Editing a minibinder against a PBP domain-containing protein

The target is a PBP domain-containing protein from Methylococcaceae, possibly a single domain of it.

Target sequence: MVVMLPCPGTAGADTTVVPYSLSKQSNQFSREDLREIFFGRRTRWPDGTTLRVYVLPDQHPVHVRFAKEVLGVYPYQLRSAWDRMIYSGTGTAPIVIDTVEQMQTVIKQTPGAIGYIEQ

Starting binder sequence: SEEEDEEFAEELFFKFLNGELTEDEVVEIYKEAVGKDLEKALRYFLLLDELNEAVIDFPLSDEEHERAEKFHSLLKKAFEEALEELEEEEQ

Co-folded model of the target and the binder:
Amino acid sequence: MVVMLPCPGTAGADTTVVPYSLSKQSNQFSREDLREIFFGRRTRWPDGTTLRVYVLPDQHPVHVRFAKEVLGVYPYQLRSAWDRMIYSGTGTAPIVIDTVEQMQTVIKQTPGAIGYIEQ
Amino acid sequence: SEEEDEEFAEELFFKFLNGELTEDEVVEIYKEAVGKDLEKALRYFLLLDELNEAVIDFPLSDEEHERAEKFHSLLKKAFEEALEELEEEEQ
């Protein structure tokens, strides 16, 4: 009898969700840096230029993976923080982009943009 | 007082997370607490939403996360209903 270890969920192991930007400054961001950026608490790159944060819709599988795997949070926690910023008039909520393809396009066309992709 | 408001928000949030309150009870308790005071309605909404961020690193169960997500939806609904009641009375 051969004892077979179950394969881990290979779809997740075959791809990775990562921050995506044309700026090399993002290569040094820790989880806490990314949390500050995507929660909307940080509005500038280290060089002082404006951060422009883009996200996919709350239920989008890539968004769910980015929140849980990269930021270590649940999507509702991001949404709650953004709603709080909107209703209180403090901070800047990210801009919602509908698809990964549109995300890649807007990041390439917009100075200071950051989002994420599945690669 | 601010202390009383914070205690109210924490109690409402955690009682819902642990199943002590139903969805309808959360909405009714919120509405009764804010009455016709728009500033209070907004302040309570903001305090309750801060709790979702405050517990990011707490070891919540999967069920508690599902309820926290639902709580956010209920809170928005209750806040919007409070605003509508004020608009109806101004007519």
């Amino acid at each position: 009898m051969v004892v077979m270890l179950p394969c881990p969920g290979t779809a997740g192991a075959d791809t990775t969700v990562v921050p995506y930007s044309l700026s090399k400054q993002s290569n040094q961001f820790s989880r806490e840096d990314l949390r500050e950026i995507f929660f909307g608490r940080r509005t500038r790159w280290p060089d002082g230029t404006t951060l422009r944060v883009y996200v996919l819709p709350d239920q989008h599988p890539v968004h769910v993976r980015f929140a849980k795997e990269v930021l270590g949070v649940y999507p509702y926690q991001l949404r709650s923080a953004w709603d709080r910023m909107i209703y209180s008039g403090t901070g800047t909520a990210p801009i919602v982009i509908d698809t990964v393809e549109q995300m890649q396009t807007v990041i390439k066309q917009t100075p200071g943009a950051i989002g994420y992709i599945e690669q | 007082s601010e202390e009383e408001d914070e205690e109210f928000a924490e109690e409402l949030f955690f009682k819902f997370l642990n199943g002590e309150l139903t969805e309808d009870e959360v909405v009714e308790i919120y509405k009764e607490a804010v009455g016709k005071d728009l500033e209070k309605a907004l302040r309570y909404f903001l305090l309750l939403d801060e709790l979702n961020e405050a517990v990011i690193d707490f070891p919540l169960s999967d069920e508690e996360h599902e309820r926290a997500e639902k709580f956010h939806s209920l809170l928005k609904k209750a806040f919007e209903e409070a605003l509508e009641e004020l608009e109806e009375e101004e007519q």

All structures and effects described here come from computational prediction, and none is measured.

1. Problem: What does D49->Q do in the third helix of the starting binder? Solution: Computed binding goes down sharply. D49 hydrogen-bonds to the target's S80 and lies against S80 and R84, whereas with glutamine the binder cannot be placed reliably at all. A short, acidic side chain may suit this spot beside an arginine, but there are no new contacts to check that against.

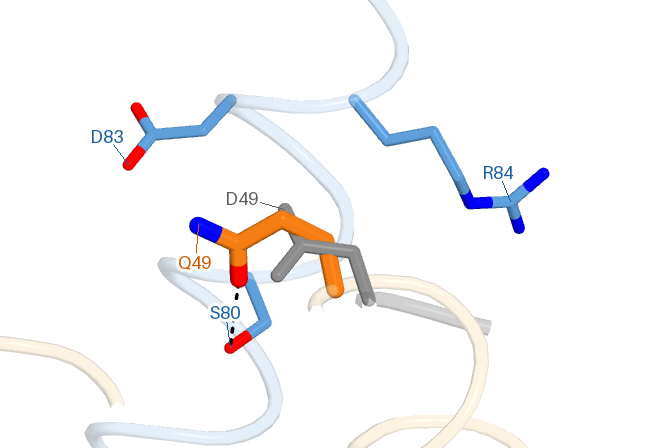
D49->Q is shown with target S80, D83 and R84, with the old side chain gray, the new one orange and target residues blue. Only one of the repeated predictions is pictured each time, with dashes for its possible hydrogen bonds; the text follows the consensus of the predictions, so the two can differ.

2. Problem: How does the binder fare with E69->G in its fourth helix? Solution: The edit is expected to enhance affinity. E69 rests against the target's Y76, while glycine only grazes it. Removing the side chain may give the tyrosine ring room to settle. This candidate becomes the best design so far.

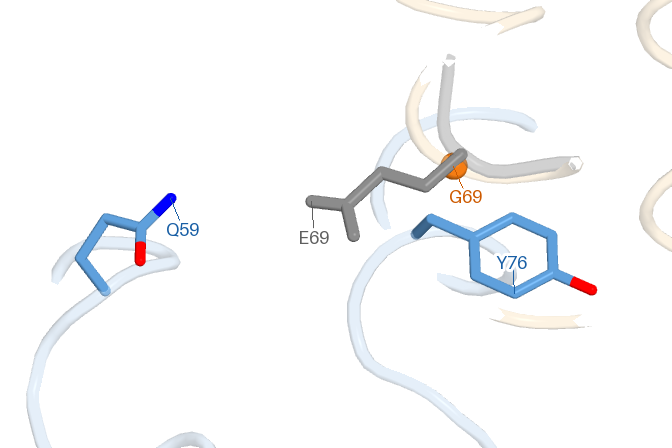
E69->G is shown with target Q59 and Y76.

3. Problem: What follows from E50->W in the binder's third helix? Solution: Computed binding stays about level. Tryptophan leans on the target's R84 just as glutamate does, and binder D49 comes near the like-charged target D83. Neither the acid nor the ring seems to offer a net advantage, so E50 stays.

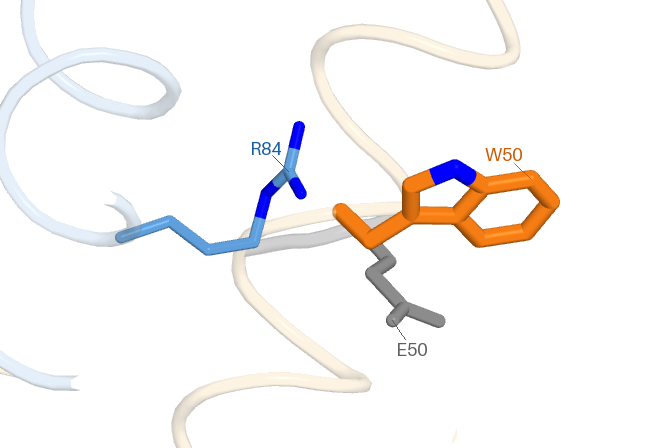
E50->W is shown with target R84.

4. Problem: What is the effect of Y44->W, also in the third helix? Solution: Computed binding goes up. Neither residue touches the target consistently, so any effect is probably indirect. Binder D49 shifts away from the target's S80 to sit against A81, hydrogen-bond to its backbone and form a salt bridge with R84, while binder L46 leaves S88. The larger ring may adjust how the helix sits. W44 joins G69 in the best design so far.

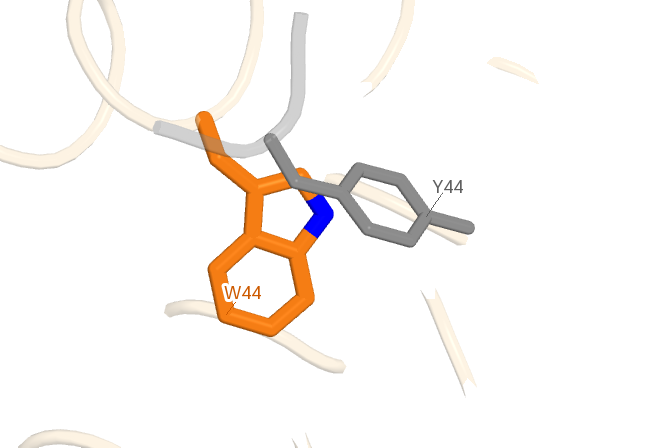
Y44->W is shown, with no target residue near enough to be drawn.

5. Problem: Does V55->S, late in the binder's third helix, change anything? Solution: Predicted affinity is essentially unchanged. Valine only brushes the target's Y76 and Q77, whereas serine hydrogen-bonds to both, and binder D49 regains contact with S80. The new bonds may simply replace bonds to water. V55 is kept.

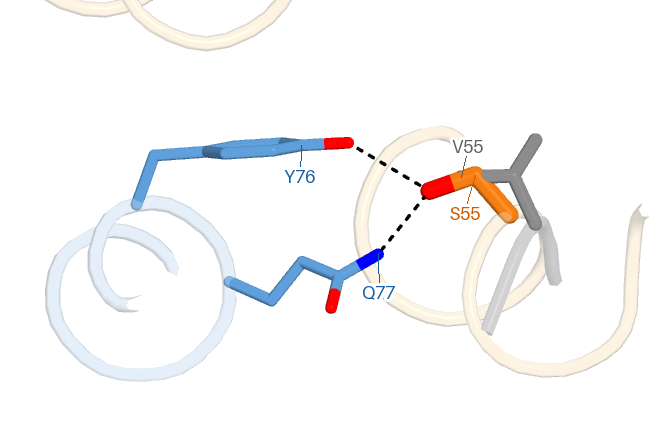
V55->S is shown with target Y76 and Q77.

6. Problem: What happens with G69->L in the binder's fourth helix? Solution: The edit is expected to reduce affinity greatly. Leucine presses on the target's Y76, which glycine scarcely reaches, and binder D49 slips from A81 back toward S80. Since both glutamate and leucine do worse than glycine, bulk here probably crowds Y76. G69 remains.

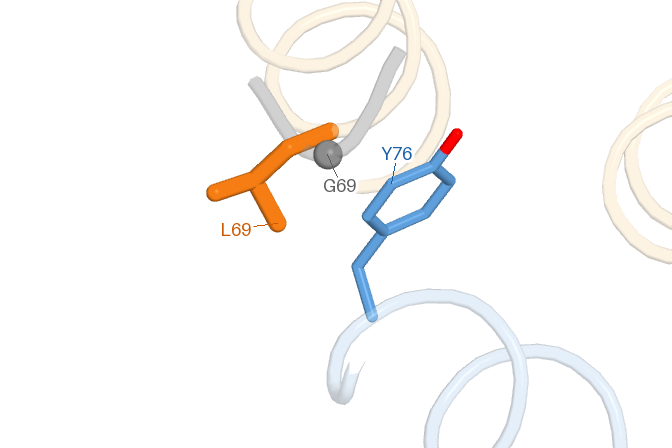
G69->L is shown with target Y76.

7. Problem: How does L60->Y, in the loop between the binder's third and fourth helices, turn out? Solution: Computed binding goes down. Neither leucine nor tyrosine keeps a lasting contact with the target, so the contacts leave this result unexplained. The edit is dropped.

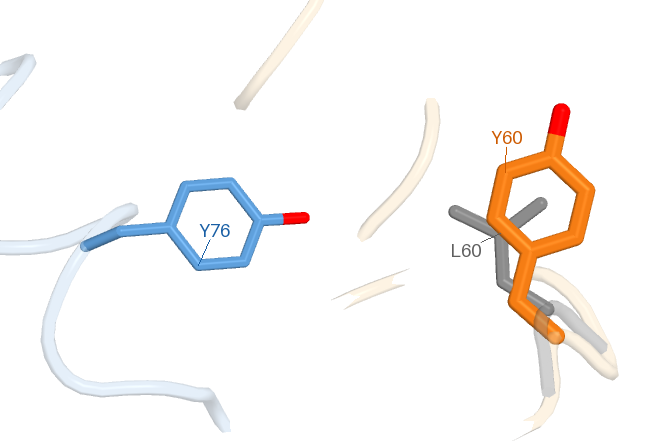
L60->Y is shown with target Y76.

8. Problem: What comes of E80->Y in the binder's fourth helix? Solution: A reduction in affinity is expected. Tyrosine keeps the hydrogen bond that glutamate makes to the target's Y87 and also rests against that residue, but binder L42 loses its own contact with Y87. The new ring may displace a more useful partner. E80 is retained.

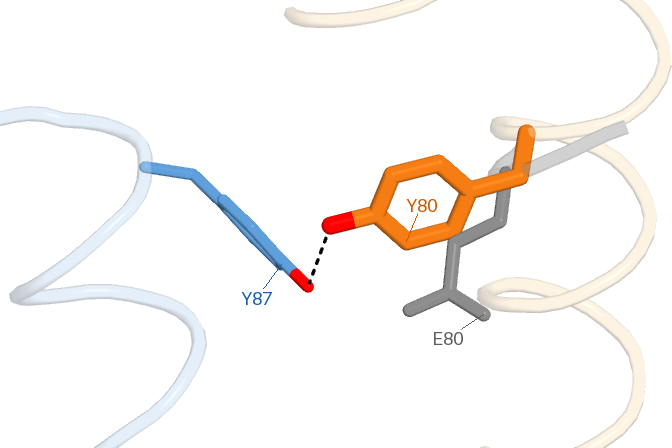
E80->Y is shown with target Y87.

9. Problem: What does I56->V do at the end of the binder's third helix? Solution: Computed binding falls. Isoleucine covers the target's F39 and V73, while the shorter valine touches V73 and Q77 but misses F39. The extra carbon of isoleucine is probably needed to fill this hydrophobic patch, so I56 stays.

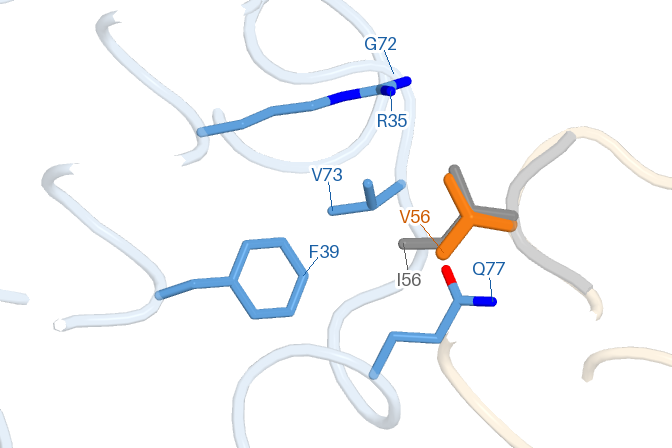
I56->V is shown with target R35, F39, G72, V73 and Q77.

10. Problem: How does the binder respond to D49->N? Solution: This edit is expected to reduce affinity. By now D49 has a salt bridge with the target's R84 and a hydrogen bond to the backbone of A81. Asparagine loses both, bonding to S80 instead, though it still touches R84. It matches aspartate in size, so this result and the glutamine one suggest that the negative charge matters. D49 is kept.

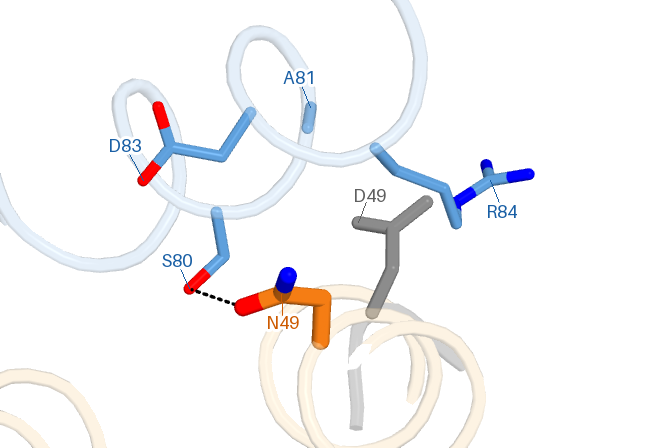
D49->N is shown with target S80, A81, D83 and R84.

11. Problem: What is the result of K76->E in the binder's fourth helix? Solution: Computed binding drops steeply. Lysine forms a salt bridge with the target's D83 and lies along D83 and Y87, despite being near the positive R79. Glutamate gives up those contacts and puts a negative charge beside D83, and binder E80 loses its hydrogen bond to Y87. Turning attraction into repulsion is the likely cause. K76 remains.

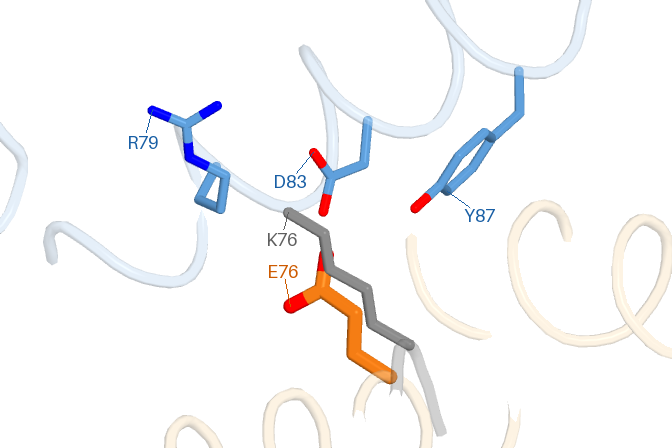
K76->E is shown with target R79, D83 and Y87.

12. Problem: What does H72->F, one turn earlier in that helix, bring? Solution: Affinity is expected to be much lower. Histidine sits against the target's S80 and D83 and hydrogen-bonds to D83. Phenylalanine cannot make that bond and contacts target Y76 instead, while binder N52 leaves that tyrosine and binder D49 leaves A81. A ring alone appears insufficient, and the candidate is set aside.

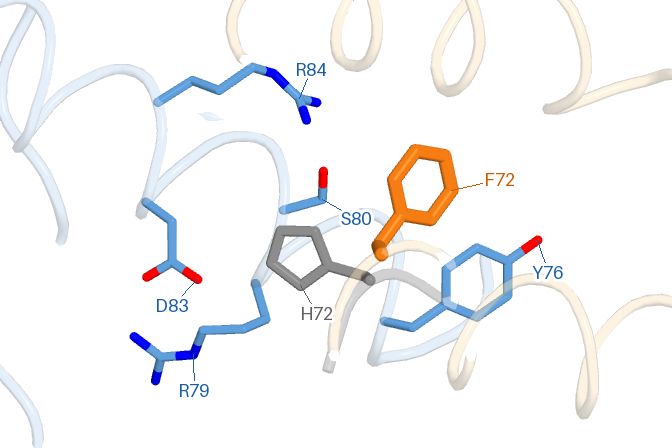
H72->F is shown with target Y76, R79, S80, D83 and R84.

13. Problem: How does N52->Q in the binder's third helix compare? Solution: Computed binding goes down. N52 has a hydrogen bond to the target's S80 and a backbone hydrogen bond with Q77. Glutamine still lies against target Y76 and S80 but loses both bonds, and a salt bridge gained between binder E53 and target R84 does not make up the difference. The longer amide probably overshoots, so N52 stays.

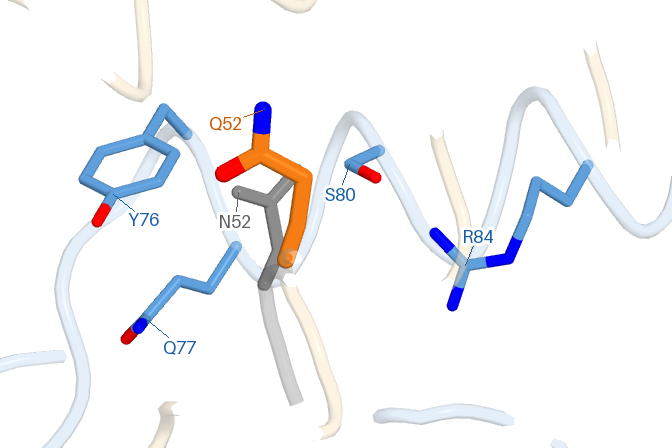
N52->Q is shown with target Y76, Q77, S80 and R84.

14. Problem: What happens when the binder carries H72->L? Solution: A large reduction in affinity is predicted. Like phenylalanine, leucine trades the contacts with target S80 and D83 for one with Y76. Binder L42 also loses Y87, and binder D49 loses A81. A nonpolar side chain seems a poor partner for the acidic D83. H72 is retained.

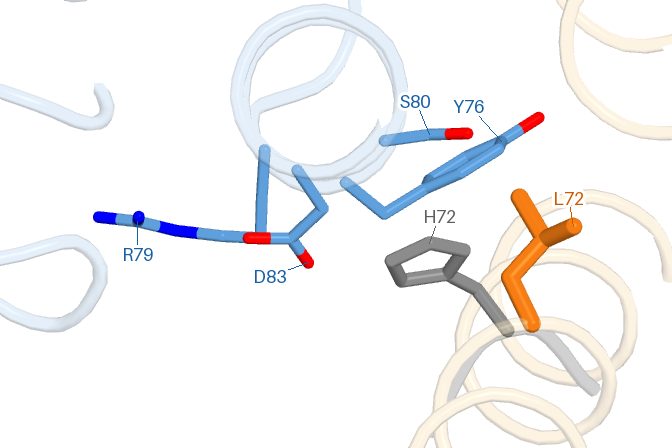
H72->L is shown with target Y76, R79, S80 and D83.

15. Problem: What is the effect of L42->K in the binder's third helix? Solution: Computed binding declines. Leucine nestles against the target's Y87, whereas lysine hydrogen-bonds to that residue's backbone instead. Nonpolar contact with the tyrosine is probably worth more than the polar bond, and the edit is not kept.

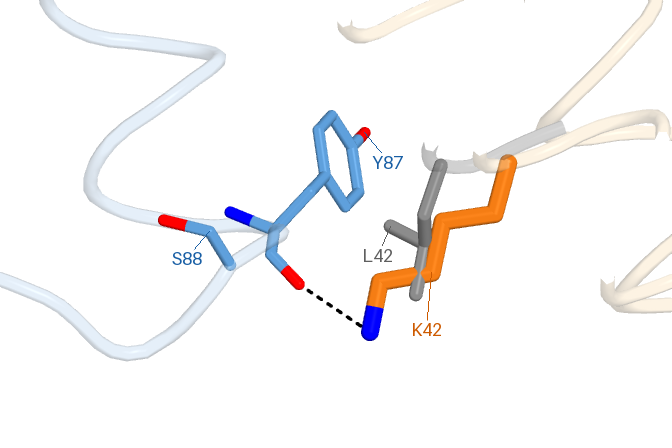
L42->K is shown with target Y87 and S88.

16. Problem: What does L46->Y, one turn further along, do? Solution: It is expected to enhance affinity. Leucine touches only the target's R84 at this stage, while tyrosine spans R84 and S88. Binder L42 also reaches S88, although binder D49 loses its hydrogen bond to the A81 backbone. The broad ring probably covers this part of the target helix more fully. Y46 is carried into the best design so far.

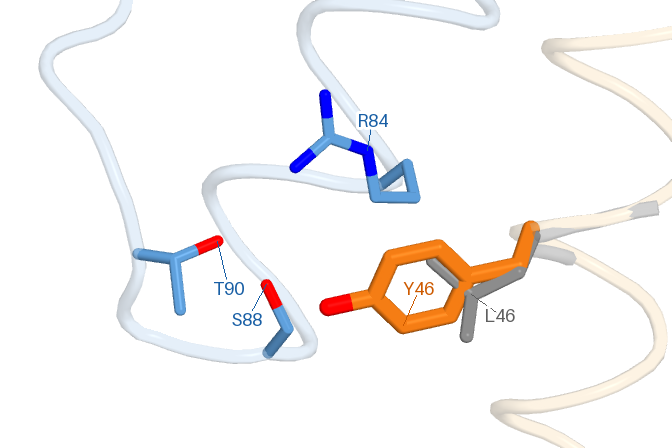
L46->Y is shown with target R84, S88 and T90.

17. Problem: How does the binder fare with H72->Q? Solution: Computed binding goes down by a wide margin. Glutamine keeps contact with the target's S80 and hydrogen-bonds to the backbone of Y76, but it loses D83. All three replacements for histidine lose that partner, which suggests that polarity helps only if it reaches D83. H72 stays.

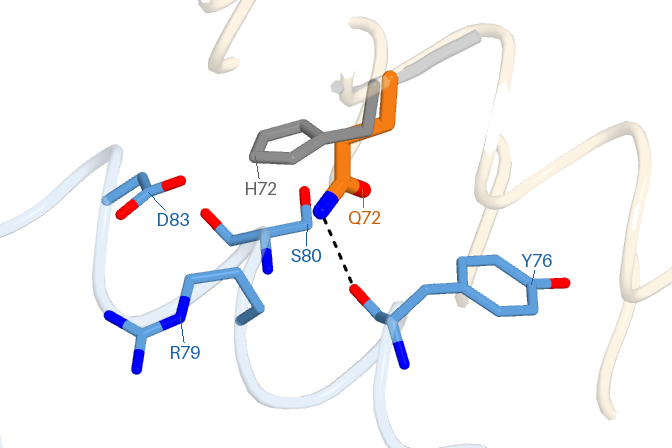
H72->Q is shown with target Y76, R79, S80 and D83.

18. Problem: What does V55->S do with Y46 now in the binder? Solution: Computed binding again holds about steady. Serine replaces valine's faint contacts with target Y76 and Q77 by a hydrogen bond to Q77, and binder Y46 gains one to S88. These bonds bring no clear benefit, so V55 remains.

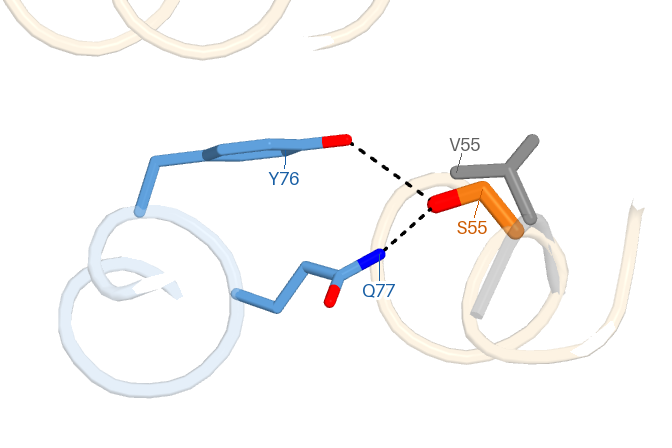
V55->S is shown with target Y76 and Q77.

The best design overall combines E69->G, Y44->W and L46->Y. Its computed binding is far above that of the starting binder, and its interface is predicted with confidence.

Final binder sequence: SEEEDEEFAEELFFKFLNGELTEDEVVEIYKEAVGKDLEKALRWFYLLDELNEAVIDFPLSDEEHERAGKFHSLLKKAFEEALEELEEEEQ

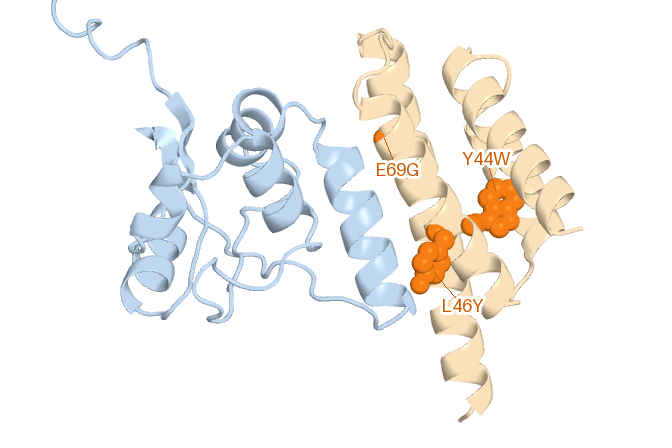
The whole final complex is shown with the target pale blue, the binder pale orange and the side chains that differ from the start as orange spheres.

The predictions favor a binder that lays its third and fourth helices along the target from Y76 to S88, with well-matched polar residues in the middle. They favor histidine at binder position 72 and lysine at 76 for the target's D83, aspartate at 49 for R84, and the short amide of asparagine at 52 for Q77 and S80. Binder E53 also pairs with target R41, though that position is untested.

At one end, the predictions favor leucine at binder position 42 against the target's Y87 and tyrosine at 46 across R84 and S88, with glutamate preferred to tyrosine at 80. Binder F45 and F79, also untested, add to the cover on Y87. At the other end, isoleucine at 56 suits the target's F39 and V73, and glycine at 69 appears to leave room for Y76, which binder H65 and A68 contact. Away from direct contact, tryptophan at 44 and leucine at 60 are each preferred to tyrosine.

The changes to avoid, by these predictions, are bulk at binder position 69, an acid at 76, a neutral amide at 49, a longer amide at 52, lysine at 42, a shorter side chain at 56 and any replacement at 72 that loses D83. A larger ring at 50 or added hydrogen bonds at 55 make little computed difference.